User: The target is a DUF3240 domain-containing protein from Colwellia.

Target sequence: MPEQVIFTLNVPTELKDDVIDNLITFTSITGFNLKKINGYSKEHSQFDIAEQVAGYRAIYQIEVLIALKEVQHLKASLNPICQPAKLKYWLTPVIESAHF

Starting nanobody, numbered sequentially: QVQLQESGGGLVQAGGSLRLSCAASGSISILSKVDWDRQAPGKQRELVATISIGRRIKYADSVKGRFTISRDNAKNTVYLQMNSLKPEDTAVYYCNALRIGPGDPRYRYWGQGTQVTVSS

Predicted starting complex, target first:
């Protein structure tokens, strides 16, 4: 089992700042990365007219380097923001993380 | 599925205060944000204040420092405390809410509005 993982979370635009605020106050991490991405879907029924024309929806992806043992605490802190929309996350094992 | 009902409007003298309530028929803890908008006669509807599920708050510049938005999840109600009211605050005030469901569908809910009239 890895000691550290990357916790990756896809976040709708409307929830992005709430998630960022949560991560800024979370004590078991030193930082995180934020990327704006285009979310392509084979199903466009939830897209508005502008999104249907473009073929994608702007969303954000957040990556957090975190100790595996702390992941459940991070999830618990995010749950009030993320659970109602059942936001997708995944964990990527990290072989090594260090500073030069 | 969620119904919103505004209350607390009325007639008030300039400088006075009112507290508006937006009561939801279901849990507000699932609402990604709740907005208060207003519309004066002959004018476009404008955003007054917003409060998010993570309790982030924004105000229109015209009300900043005078109005306070808050939410009470136990009562399923969002409040707008309006202090130092001016005649230009006269409008119908509406609450509306956004829910983001699983798989990213977006649902909007609207109240019917409550009249606020500020006399000079």

Reply: Every structure and binding outcome here is a computed prediction, not a measurement.

User: The binder's Gly101, in CDR3, grazes the target's Pro84 and Ala85. Classify the effect of Gly101→Glu on binding as increased, decreased or unchanged.

Reply: Decreased, in the prediction, with no reliable placement of the binder. The loop may need glycine's small size or flexibility. The starting design remains the reference.

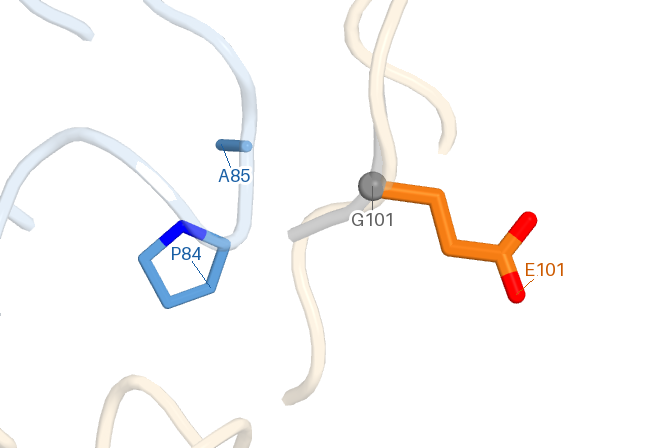
Gly101→Glu near the target's Pro84 and Ala85, with the old side chain gray, the new one orange and target residues blue. Dashes in these pictures mark polar contacts in a single prediction; the text goes by what most predictions agree on, which may be fewer bonds.

User: Ser32, in CDR1, lightly touches the target's Leu15 and Asp18. Consider Ser32→Gly. Does it raise, lower or preserve binding?

Reply: It lowers predicted binding sharply, and the docking becomes uncertain. Losing the side chain may leave the loop too loose.

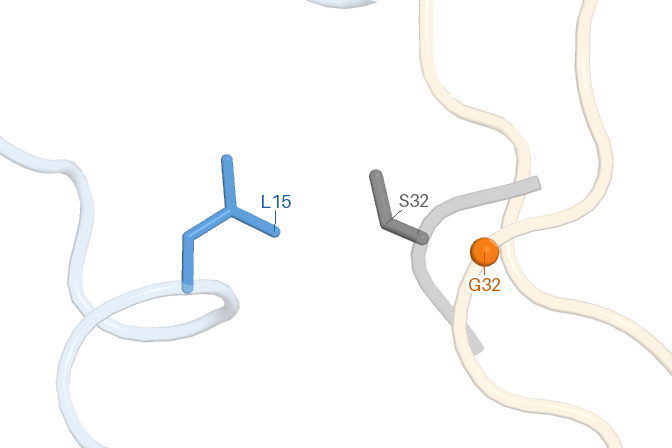
Ser32→Gly beside the target's Leu15.

User: Pro105, in CDR3, rests on the target's Gln46. Does Pro105→Arg improve binding?

Reply: Yes, as modelled, and this design becomes the reference. Arginine keeps that contact, while the binder's Arg106 gains a backbone hydrogen bond to Gln46. Removing proline's constraint may let the loop settle.

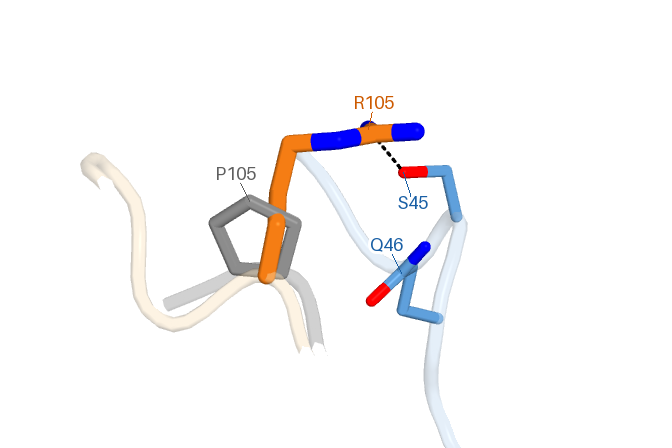
Pro105→Arg with the target's Ser45 and Gln46.

User: Arg56, in CDR2, lies against the target's Asp17, Asp18 and Asp21, forming a salt bridge with Asp21. What happens with Arg56→Gly?

Reply: Predicted binding stays level, so the reference stands. Glycine only brushes Asp18, and the binder's Asp104 leaves the target's Pro12. The salt bridge apparently adds little.

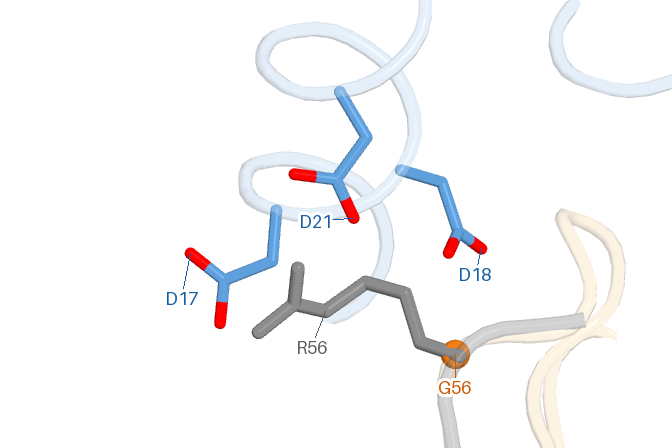
Arg56→Gly opposite the target's Asp17, Asp18 and Asp21.

User: Arg105 sits against the target's Gln46. True or false: with Arg105→Tyr, the binder no longer binds as well as the reference.

Reply: True, it is expected to bind less well. Tyrosine hardly reaches Gln46, the binder's Arg106 loses its hydrogen bond there, and its Asp104 leaves the target's Pro12. The bulky ring may displace the loop.

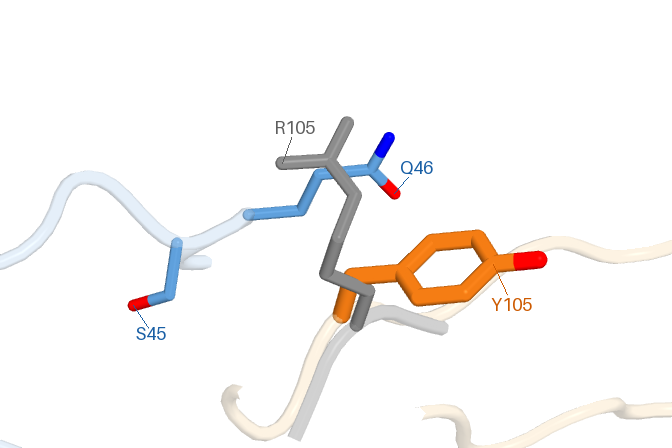
Arg105→Tyr near the target's Ser45 and Gln46.

User: Starting again from Arg105 on the target's Gln46, how would you classify Arg105→Glu?

Reply: Predicted binding is unchanged, and arginine stays. Glutamate also leans on Gln46, suggesting that a long, flexible side chain matters more than its charge.

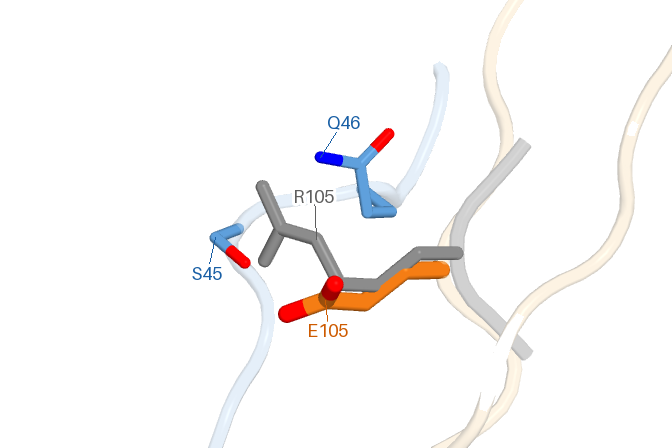
Arg105→Glu beside the target's Ser45 and Gln46.

User: Asp104, in CDR3, contacts the target's Pro12 and Arg57, with a salt bridge and a backbone hydrogen bond to Arg57. Does Asp104→Phe raise, lower or preserve binding?

Reply: It raises computed binding and gives the new reference. The ring nestles among the target's Asn10, Val11, Pro12, Arg57, Ile59 and Leu87. The binder's Gly103 now bonds to Arg57 through its backbone, while Arg106 leaves the target's Gln46 and like-charged Arg57 and pairs with Glu51. Filling this largely nonpolar patch probably outweighs the lost bonds.

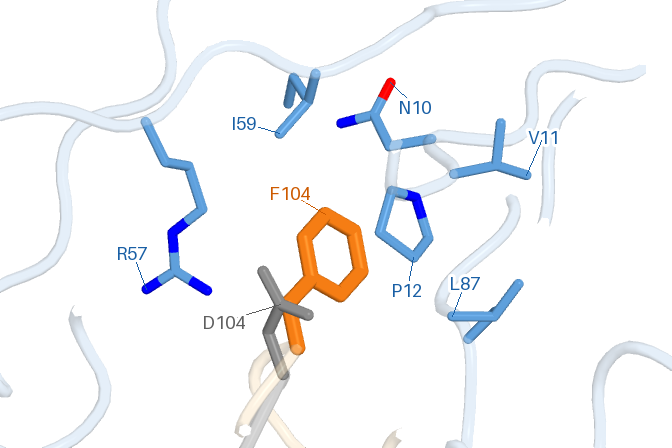
Asp104→Phe among the target's Asn10, Val11, Pro12, Arg57, Ile59 and Leu87.

User: Arg106, in CDR3, lies on the target's Glu14 and forms salt bridges with Glu14, Asp48 and Glu51. Does Arg106→Leu improve binding?

Reply: No, it makes predicted binding worse. Leucine still touches Glu14 but forms no salt bridges, and this acidic cluster likely needs a positive partner.

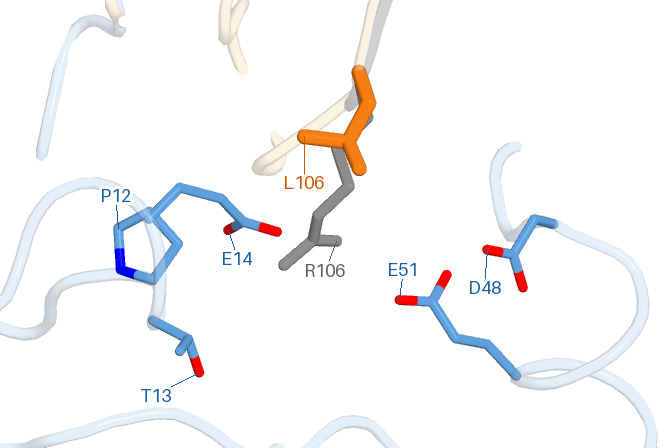
Arg106→Leu with the target's Glu14, Asp48 and Glu51.

User: Gly54, in CDR2, makes a backbone hydrogen bond to the target's Asp18. What happens with Gly54→Asp?

Reply: Binding is predicted to deteriorate. Aspartate presses on the target's Asp18 and Ile81 but loses the bond, and contacts shift in CDR3. Crowding and repulsion from Asp18 may both contribute.

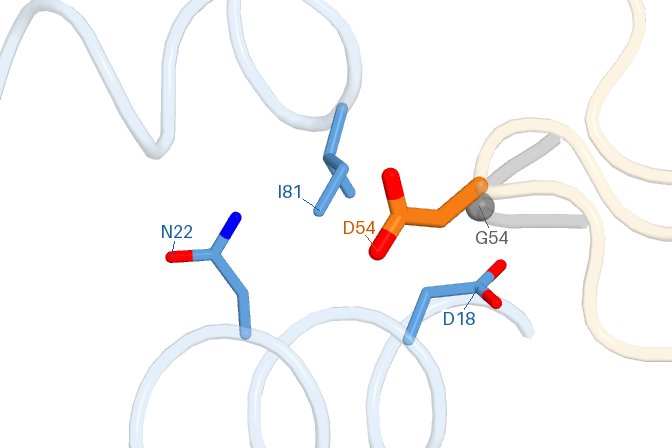
Gly54→Asp near the target's Asp18, Asn22 and Ile81.

User: Ile30, in CDR1, packs against the target's Pro84. True or false: Ile30→Met weakens binding.

Reply: False, it is modelled to bind about as well, and isoleucine stays. Methionine only skims Pro84, so close packing here seems dispensable.

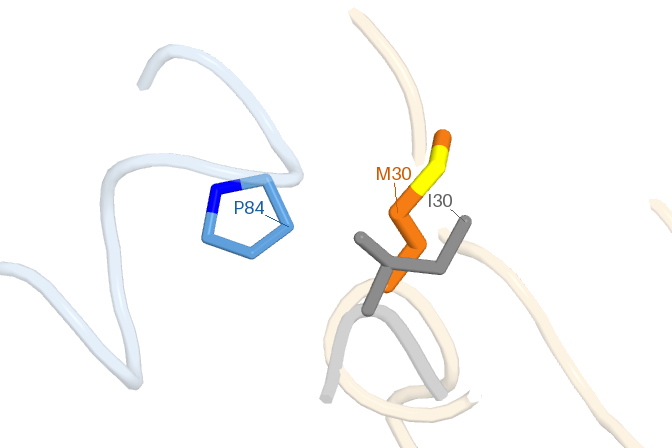
Ile30→Met beside the target's Pro84.

User: Ser52, in CDR2, hydrogen-bonds to the target's Asp18. Is binding increased, decreased or unchanged with Ser52→Val?

Reply: Greatly decreased, by prediction. Valine touches Asp18 but has no hydroxyl to offer it. The binder's Gly54 also loses its bond to Asp18, and Arg106 its salt bridge to the target's Glu51. Leaving Asp18 covered without those partners is probably costly.

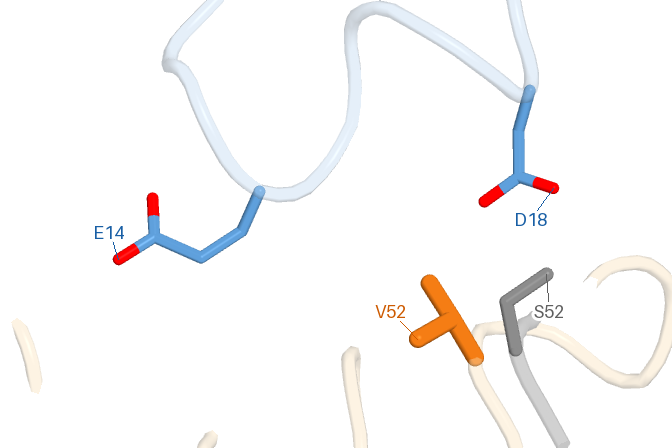
Ser52→Val with the target's Glu14 and Asp18.

User: Pro102, in CDR3, rests against the target's Lys86. Consider Pro102→Leu. What does it do to binding?

Reply: It preserves predicted binding, leaving the reference in place. Leucine makes the same contact, so either nonpolar side chain seems adequate.

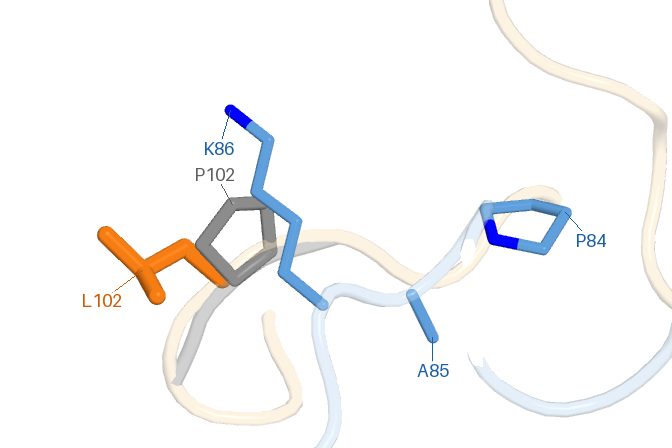
Pro102→Leu near the target's Pro84, Ala85 and Lys86.

User: Phe104 fills the target's patch of Asn10, Val11, Pro12, Arg57, Ile59 and Leu87. Does Phe104→His improve binding?

Reply: No, it is roughly neutral in the model, so phenylalanine stays. Histidine keeps every contact except Leu87, suggesting that a flat ring matters more than maximal hydrophobicity.

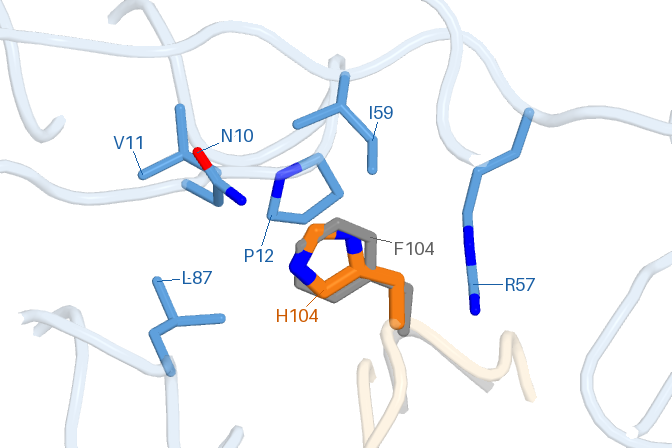
Phe104→His among the target's Asn10, Val11, Pro12, Arg57, Ile59 and Leu87.

User: Ser32 still brushes the target's Leu15 and Asp18. What happens with Ser32→Pro?

Reply: Predicted binding deteriorates. Proline makes no lasting contact with the target, the binder's Leu98 comes off the target's Glu14, and its Arg106 nears the like-charged Arg57. Proline may distort the backbone here.

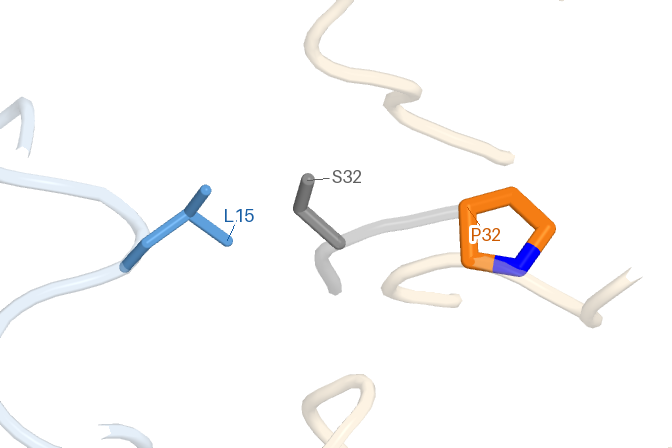
Ser32→Pro near the target's Leu15.

User: Take the same serine, at the edge of the target's Leu15 and Asp18. True or false: Ser32→Ala weakens binding.

Reply: False, it is predicted to bind better and becomes the reference. Alanine makes the same light contacts, so these don't explain the gain. A methyl group may suit nonpolar Leu15 while avoiding glycine's looseness and proline's constraint.

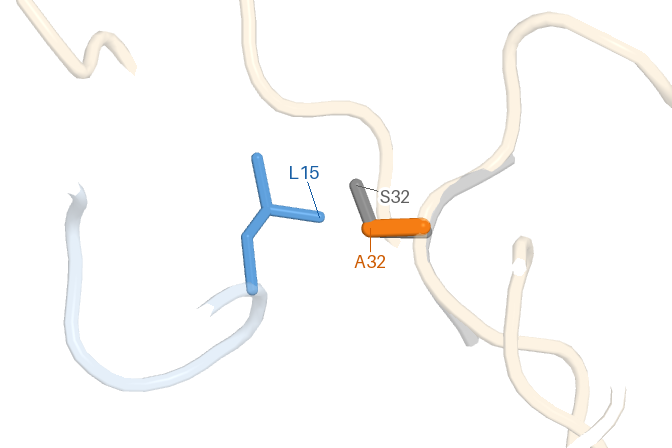
Ser32→Ala beside the target's Leu15.

User: Ile100, in CDR3, sits on the target's Glu14, Leu15 and Ala85. Classify the effect of Ile100→Tyr.

Reply: Modelled binding is decreased. Tyrosine keeps those contacts, reaches the target's Pro12 and hydrogen-bonds to Glu14. Other binder residues gain contacts too, but Arg106 stops packing against Glu14. The ring may be too large for this spot.

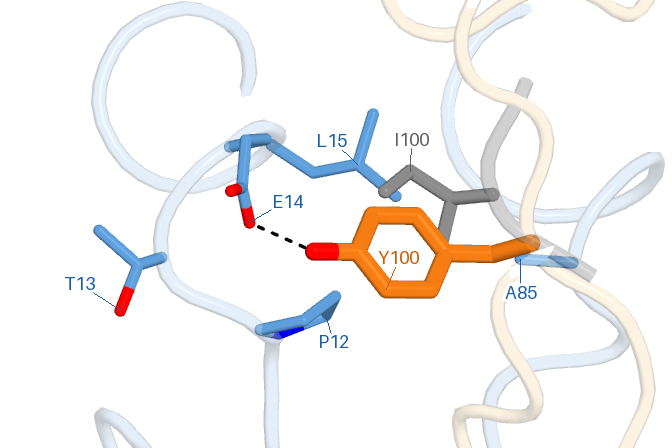
Ile100→Tyr with the target's Pro12, Glu14, Leu15 and Ala85.

User: Leu98, in CDR3, leans on the target's Glu14. Does Leu98→Ile raise, lower or preserve binding?

Reply: It lowers expected binding. Isoleucine scarcely reaches Glu14. The binder's Phe104 gains a backbone bond to the target's Arg57, and Arg106 pairs with Asp48 but also approaches Arg57's positive charge. Branching nearer the backbone probably fits less well.

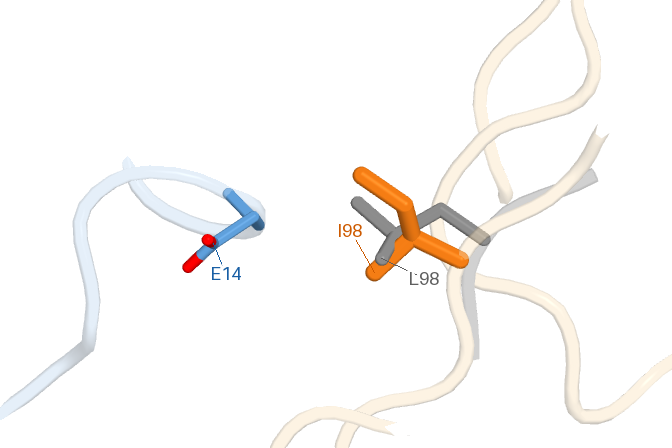
Leu98→Ile beside the target's Glu14.

User: Gly54 still bonds to the target's Asp18 through its backbone. Does Gly54→Tyr improve binding?

Reply: No, predicted binding is worse. Tyrosine keeps that bond, contacts the target's Asp18, Asp21, Asn22 and Ile81, and hydrogen-bonds to Asn22, so the contacts don't explain the loss. Since aspartate also does worse, the loop may need a backbone shape that favors glycine.

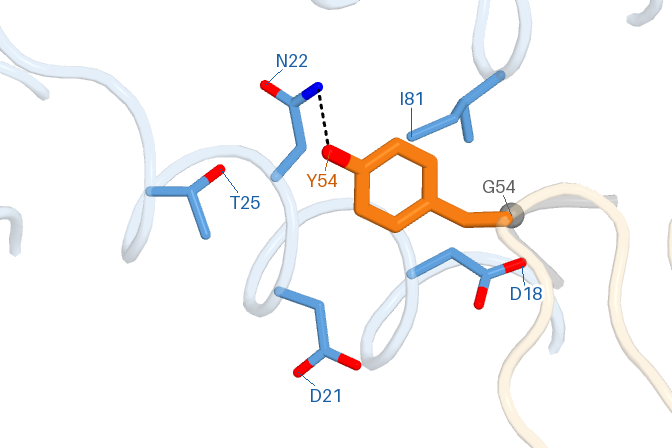
Gly54→Tyr near the target's Asp18, Asp21, Asn22 and Ile81.

User: Which design is best overall, and what does this target want?

Reply: The best carries Ser32→Ala + Asp104→Phe + Pro105→Arg. It is predicted to bind far better than the start, with a confidently modelled interface.

Its sequence is: QVQLQESGGGLVQAGGSLRLSCAASGSISILAKVDWDRQAPGKQRELVATISIGRRIKYADSVKGRFTISRDNAKNTVYLQMNSLKPEDTAVYYCNALRIGPGFRRYRYWGQGTQVTVSS

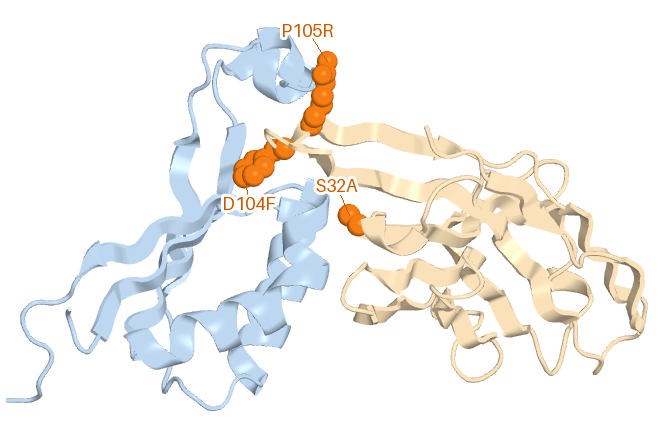
The final complex, with the target pale blue, the binder pale orange and side chains that differ from the start as orange spheres.

The predictions favor a ring at binder position 104, phenylalanine or histidine, on the patch around the target's Pro12 and Ile59. They favor Arg106 facing the target's Glu14 and Glu51, and Ser52 with Gly54 supplying hydrogen bonds to its Asp18. The binder's Leu98 and Ile100 provide aliphatic packing around the target's Glu14 and Leu15. Binder position 32 does best with alanine, 101 with glycine, and 105 with a flexible side chain of either charge. Positions 30, 56 and 102 tolerate the replacements tried.

They disfavor removing the hydroxyl at 52 or the charge at 106, adding side chains at 54 or 101, glycine or proline at 32, isoleucine at 98, and tyrosine at 100 or 105. Extra contacts alone do not ensure better predicted binding.